The surface this nanobody covers is a stretch of helices on an HPt domain-containing protein from Desulfonema, where hydrophobic side chains lie among lysines and arginines. All structures and outcomes here are computational predictions, and none comes from an experiment.

Target sequence: MSEKKIVAYVERDMEEIIPFFIEESKEEIRQLIDALRTGDYEKLREFGHKIKGSSVTCSEGFQEMSDIGLAIESAARQKKSLKEIQALVRAYVDYVSHVEIIYVD

Starting nanobody: QVQLVESGGGPVEAGGSLRLSCAASGRTSSIQTMAWFRQAPGKEREFLSVLRLLVDLTSIADSVKGRFTMSRDPAKITVYLQMNGLKPEDTAVYYCAAAREFPFPLDVDPDDYQDWGQGTQVTVSS

This is the structural model for those sequences.
């Protein structure tokens, strides 16, 4: 079974800010973990919304990350189970942990 | 393979403090999680604390919140458990554990940890 590869093609003029964006994405992970621990659906929705917007604002190459943010926001808004939302947060953590960024001109 | 070595256990009087250490060696680059567990005689292994290395975030079990603190050495894969206000019911073997997976809040199962230390005995006298 092949491992899924996570690749983001990002405009080269964004290269200098990408490390800061990745660190911000890790802060979103911290917030989502705390929200899962406390069962805080409003925070889950809020941070899902933030990931959704900030990912594509950074680069269209992060569309997959933005889609995960939307899924988290939507699941939280619909009050899906915390286990279902945790599975979406796992997808976000896996993305942030494994994304390879290829800069394009 | 990851090797974990605990130290710092021993006898202590009730109300006292101990600081446990766990040093990781070997293939440490694959570690995403370091945790502390304990096992009292005749009881199942109890989760105490976890460090999520990706995001440098710790969590502490409610049963020891306010008395135990987990921390790390920023220069190496070494974690600590500071234990204050020790009680006789804290008597147990304390284990360090490591996992290659990110630990999610709804998944606190000892079976999710691949590497374990040999344990260090803490004995709290009344």
């Amino acid at each position: 079974m092949s491992e899924k590869k996570i690749v983001a093609y990002v405009e080269r003029d964004m290269e200098e800010i990408i490390p800061f964006f990745i660190e911000e994405s890790k802060e979103e992970i911290r917030q989502l973990i705390d929200a899962l621990r406390t069962g805080d659906y409003e925070k889950l929705r809020e941070f899902g919304h933030k990931i959704k917007g900030s990912s594509v604002t950074c680069s269209e190459g992060f569309q997959e990350m933005s889609d995960i943010g939307l899924a988290i926001e939507s699941a939280a808004r619909q009050k899906k189970s915390l286990k279902e939302i945790q599975a979406l947060v796992r997808a976000y953590v896996d993305y942030v942990s494994h994304v390879e960024i290829i800069y394009v001109d | 393979q990851v090797q974990l070595v605990e130290s710092g256990g021993g006898p202590v009087e009730a109300g006292g403090s101990l600081r446990l250490s766990c040093a990781a060696s070997g293939r440490t680059s694959s570690i995403q999680t370091m945790a502390w567990f304990r096992q009292a005689p005749g009881k199942e292994r109890e989760f105490l604390s976890v460090l999520r290395l990706l995001v440098d975030l710790t969590s502490i079990a409610d049963s020891v919140k306010g008395r135990f603190t987990m921390s790390r050495d920023p220069a190496k894969i070494t974690v600590y458990l500071q234990m204050n206000g020790l009680k006789p019911e804290d008597t147990a073997v304390y284990y360090c554990a490591a996992a290659r997976e990110f630990p999610f809040p709804l998944d606190v199962d000892p079976d999710d940890y691949q590497d374990w230390g040999q344990g260090t005995q803490v004995t709290v006298s009344s």

Residues are numbered sequentially along each chain, not by an antibody scheme. The binder's CDR2 loop meets target K26, I29, R30 and I33, while CDR3 reaches from target I33, L36 and R37 across to the stretch between L82 and V93. Each mutant is compared with the reference, the best design so far, which at first is the starting nanobody.

## Isoleucine at 57 and 105

What happens with L to I at position 57 in CDR2 and P to I at position 105 in CDR3? Predicted affinity falls sharply. In the reference, binder L57 rests against target R30 and I33, and binder P105 against I33, L36 and R37. The mutant cannot be placed reliably. Losing proline's rigidity may unsettle CDR3, but the effects of the two mutations cannot be separated.

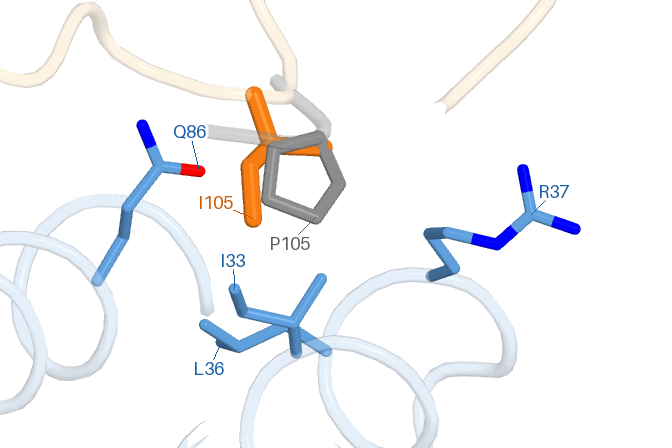
P to I at position 105 near target I33, L36, R37 and Q86, with the old side chain gray, the new one orange and target residues blue. These views use one predicted model apiece and draw its polar contacts as dashes; the text counts only contacts that most of the models share.

## Tyrosine at 57

How does L to Y at position 57 fare alone? It is a far poorer predicted binder. Leucine's fit against target R30 and I33 gives way to an uncertain binding arrangement, perhaps because the broad, rigid ring is harder to accommodate.

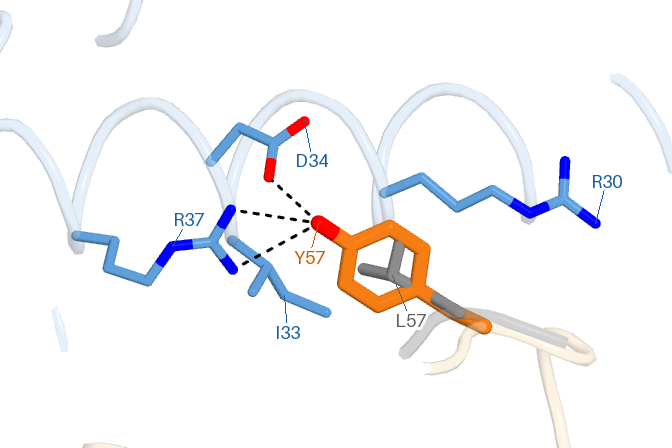
L to Y at position 57, beside target R30, I33, D34 and R37.

## Phenylalanine at 57

What about L to F at position 57, a ring without the hydroxyl? This also ranks far worse, and no dependable pose replaces leucine's contact with target R30 and I33. The shared result suggests that the ring's size or shape matters more than tyrosine's polarity.

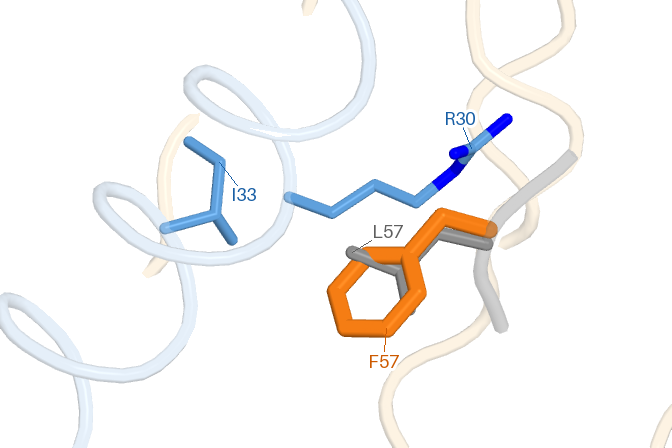
L to F at position 57, with target R30 and I33.

## Tyrosine at 106

How does CDR3 respond to L to Y at position 106? Predicted affinity is lower. Binder L106 lies against target L82, K83 and Q86, with a backbone hydrogen bond to Q86. A larger side chain might disturb that fit, though the mutant's placement is too uncertain to tell.

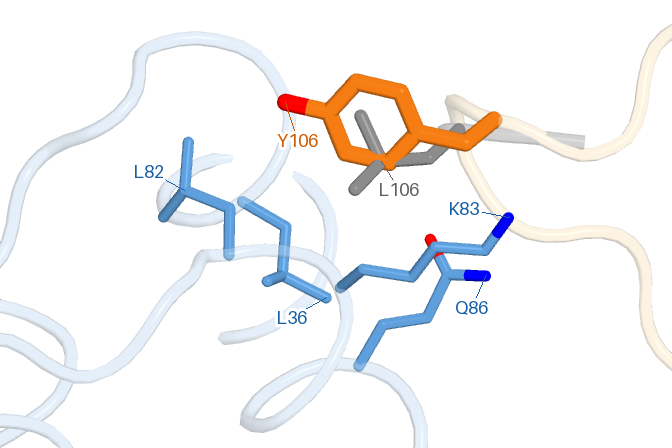
L to Y at position 106, near target L36, L82, K83 and Q86.

## Tyrosine at 107

What follows from D to Y at position 107, next along the loop? The mutant underperforms badly in silico. Binder D107 forms salt bridges with target K83 and R90 and a hydrogen bond with Q86. Tyrosine has no negative charge to offer this basic patch, which may be why no convincing complex emerges.

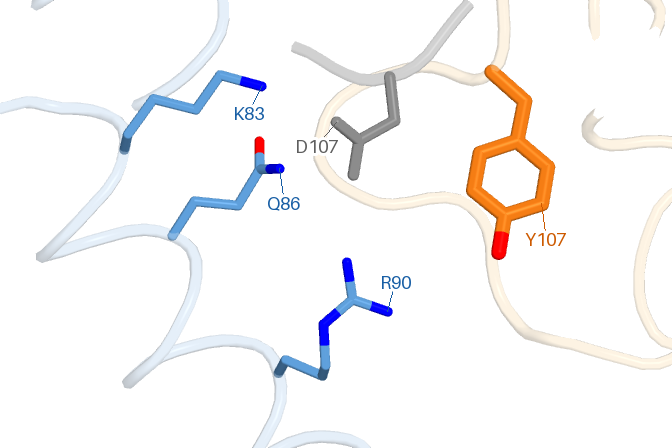
D to Y at position 107, with the mutant laid onto the reference pose beside target K83, Q86 and R90.

## Leucine at 103

Does P to L at position 103, also in CDR3, make a difference? Predicted affinity rises, and this mutant becomes the reference. Neither residue keeps a steady hold on the target, and binder D107 even loses its salt bridge to target K83, so the contacts do not explain the gain. Removing proline's backbone constraint may let the loop settle differently.

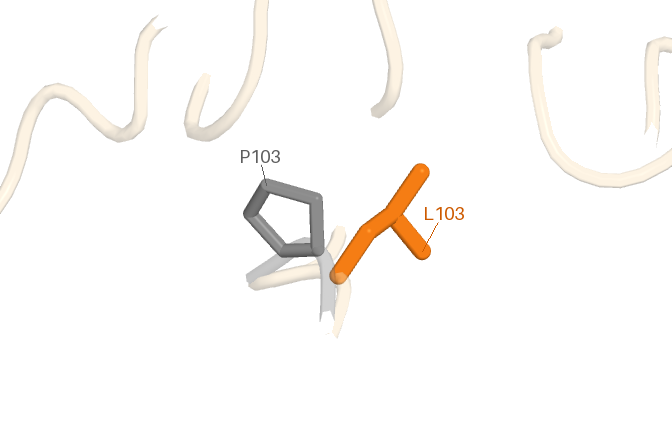
P to L at position 103, with no target residue near enough to draw.

## Asparagine at 54, proline at 104

With L103 in place, what comes of L to N at position 54 and F to P at position 104? The pair ranks far worse and has no trustworthy pose. Binder L54 in CDR2 only grazes target K26, I29, V93 and S97, whereas F104 in CDR3 nestles among I33, Q86, V89, R90 and V93. Losing that ring is the likelier cause, although this mutant does not isolate it.

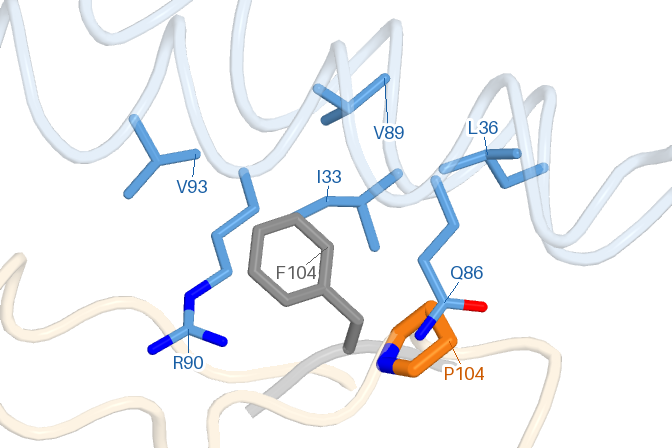
F to P at position 104, among target I33, L36, Q86, V89, R90 and V93.

## Tyrosine at 57 alongside L103

How does L to Y at position 57 behave in this reference? It underperforms in silico. Here leucine touches only target I33, while tyrosine also reaches R30 and hydrogen bonds to D34. Binder F102 gains a backbone hydrogen bond to target R90, but binder F104 trades target I33 for L36. That shift may cost more than the added contacts return.

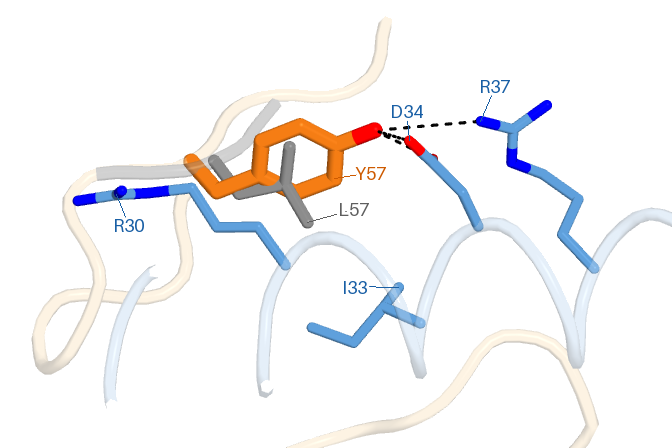
L to Y at position 57, shown with target R30, I33, D34 and R37.

## Leucine at 102, threonine at 106

What if CDR3 takes F to L at position 102 and L to T at position 106? Predicted affinity falls. Binder L102 keeps target V93 and gains a backbone hydrogen bond to R90, but loses the ring's contact with I33. Binder T106 merely brushes target Q86, where leucine pressed against K83 and Q86. Elsewhere, binder L54 gains target K26 and binder P105 loses target L36. Thinner CDR3 packing is a plausible cause, and either mutation could contribute.

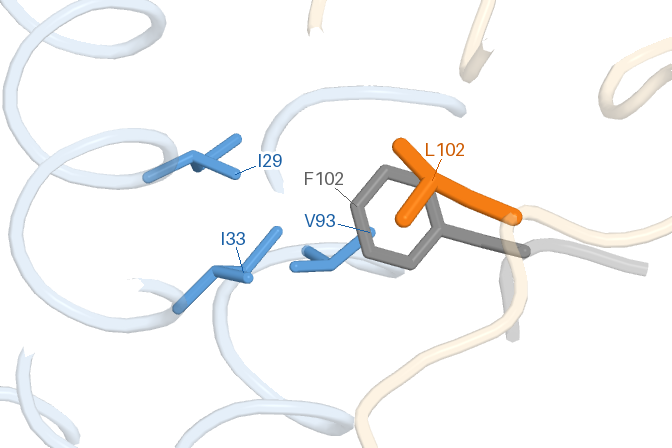
F to L at position 102, near target I29, I33 and V93.

## Tryptophan at 55

What does V to W at position 55 do in CDR2? Predicted affinity is about the same, so the reference keeps valine. Tryptophan retains target K26 and I29 and reaches V96 and S97, but gives up the packing and backbone hydrogen bond with R30. Among other shifts, binder D62 gains a salt bridge to target R37, while binder R52 leaves target I33. Gains and losses appear to cancel.

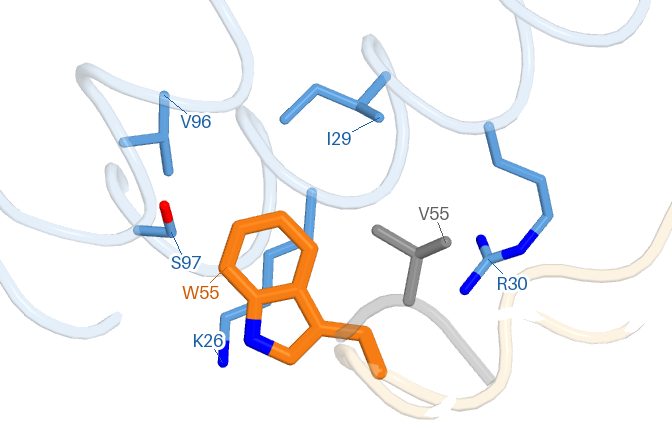
V to W at position 55, with target K26, I29, R30, V96 and S97.

## Acids at 57 and 59

How do L to E at position 57 and S to D at position 59 fare together? The mutant is a better predicted binder and becomes the reference. Binder E57 exchanges leucine's contact with target I33 for R30 and forms a salt bridge to R37. Binder D59 lies against R37, which serine hardly reached, and also pairs with its charge.

Target R37 now has binder R52 as a like-charged neighbor in place of framework K65. Binder F104 adds target L36, and binder F102 gains a backbone hydrogen bond to target R90. Charge complementarity around R37 probably drives the gain, with the credit belonging to the pair.

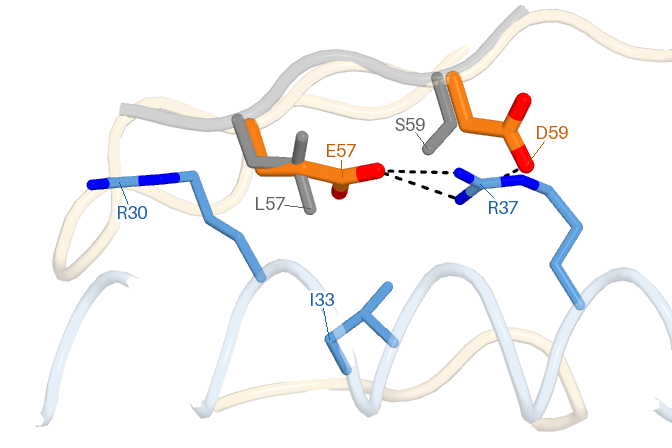
L to E at position 57 and S to D at position 59, beside target R30, I33 and R37.

## Histidine at 104

What is the effect of swapping rings, with F to H at position 104? Predicted affinity is far lower. Binder F104 sits among target I33, L36, Q86, V89, R90 and V93, and the mutant finds no reliable placement. Smaller and more polar, histidine presumably suits this largely hydrophobic site poorly.

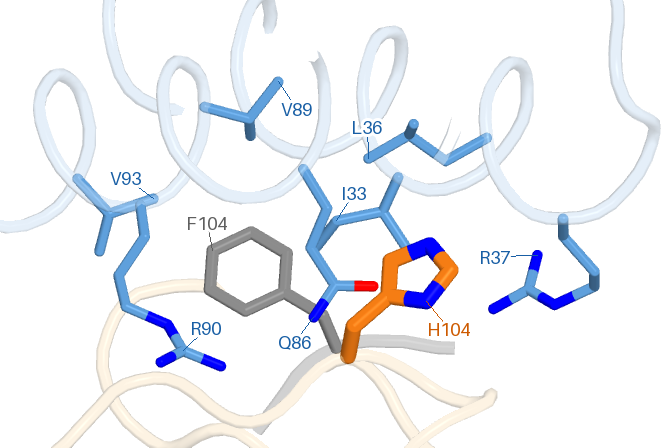
F to H at position 104, among target I33, L36, R37, Q86, V89, R90 and V93.

## Glutamate at 55

How does another CDR2 acid fare, V to E at position 55? It ranks far worse. Binder V55 leans on target K26, I29 and R30, with a backbone hydrogen bond to R30, while the mutant's pose is unresolved. Despite the nearby positive charges, this spot may mainly present I29 and the hydrocarbon stems of K26 and R30, which would also explain why tryptophan is tolerated.

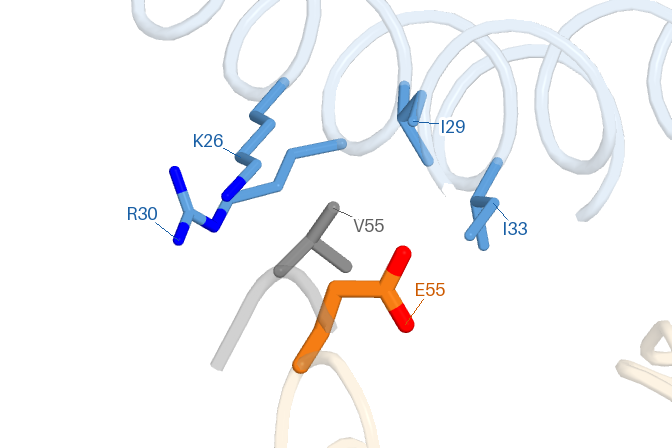
V to E at position 55, near target K26, I29, R30 and I33.

## Proline at 57

What happens with E to P at position 57? Predicted affinity falls steeply. Proline still touches target R30 but cannot form the salt bridge to R37, and binder L106 loses its backbone hydrogen bond to target Q86. Besides removing a charge, proline may strain the CDR2 backbone.

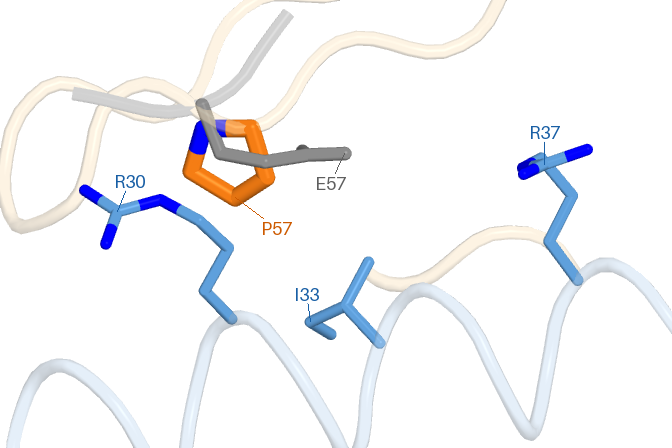
E to P at position 57, with target R30, I33 and R37.

## Threonine at 107

Where does D to T at position 107 leave the design? It is a poorer predicted binder. Aspartate's hydrogen bond to target Q86 and salt bridge to R90 vanish, and threonine makes no lasting contact. Binder F104 also loses target V93, and binder L106 its backbone bond to Q86, suggesting that the acid helps seat the surrounding loop.

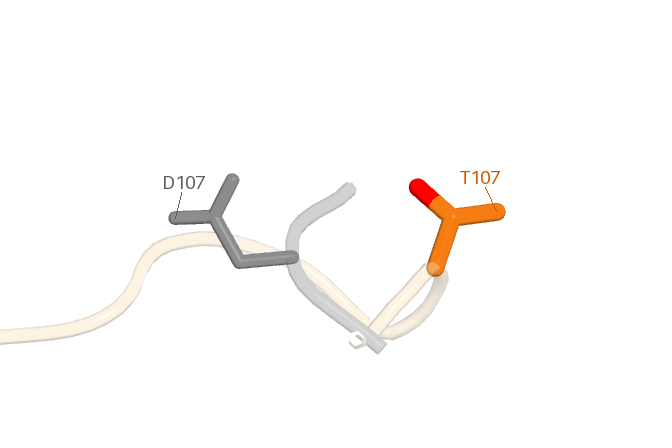
D to T at position 107, with the reference binder laid onto the new pose and no target residue near enough to draw.

## Proline at 57, asparagine at 107

What about combining E to P at position 57 with D to N at position 107? The mutant underperforms by a wide margin in silico. It removes the charges that pair with target R37 and R90, and no credible pose remains. Since the proline alone is already very costly, asparagine's share is unknown.

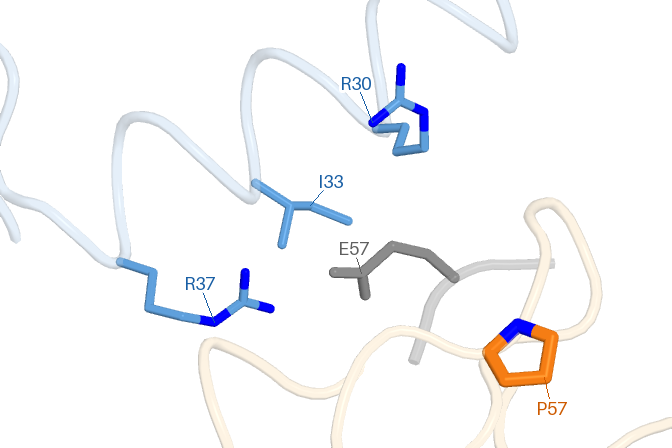
E to P at position 57 in the double mutant, near target R30, I33 and R37.

## Valine at 57

How does E to V at position 57 compare? Predicted affinity is lower. Valine keeps contact with target R30 but lacks the salt bridge to R37. Binder D59 stops packing against R37, and binder L106 loses target L82 and its backbone bond to Q86. With D59 unchanged, this suggests that E57 contributes in its own right, and proline's larger penalty fits an added backbone cost.

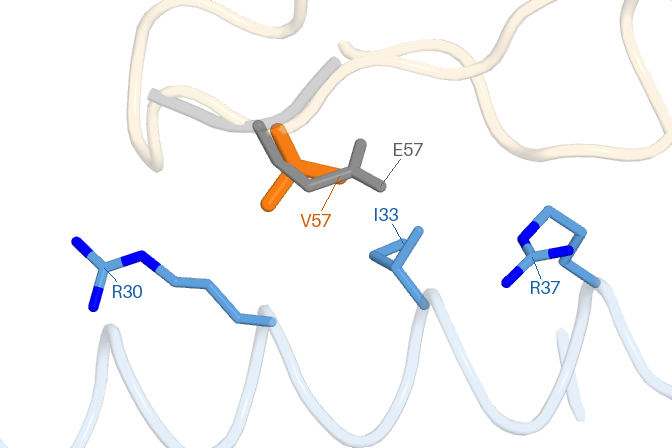
E to V at position 57, beside target R30, I33 and R37.

## What this target wants

The best design carries P to L at position 103, L to E at position 57 and S to D at position 59. It ranks far better than the start, and its interface is predicted with moderate confidence.

Final nanobody: QVQLVESGGGPVEAGGSLRLSCAASGRTSSIQTMAWFRQAPGKEREFLSVLRLLVDETDIADSVKGRFTMSRDPAKITVYLQMNGLKPEDTAVYYCAAAREFLFPLDVDPDDYQDWGQGTQVTVSS

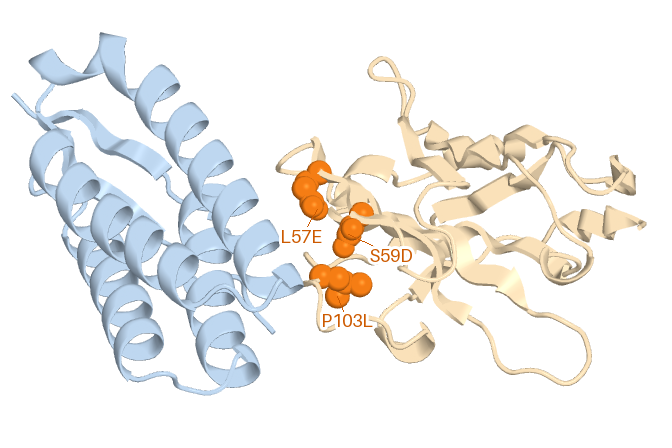
The whole final complex, with the target pale blue, the binder pale orange and side chains that differ from the start as orange spheres.

The predictions favor a hydrophobic center supplied by CDR3. Binder F104 covers target I33, L36, V89 and V93, flanked by binder F102, P105 and L106. Leucine is preferred to proline at binder position 103, although it makes no steady contact. In CDR2, position 55 suits a nonpolar side chain against target K26 and I29, with valine and tryptophan about equal.

Around that center, the predictions favor acids that can pair with target arginines: binder E57 and D59 with R37, and binder D107 with R90. A nearby positive charge is not enough, as glutamate at 55 shows. In the binder, they also argue against aromatic rings, proline or valine at 57, histidine at 104, tyrosine at 106, and giving up the acid at 107.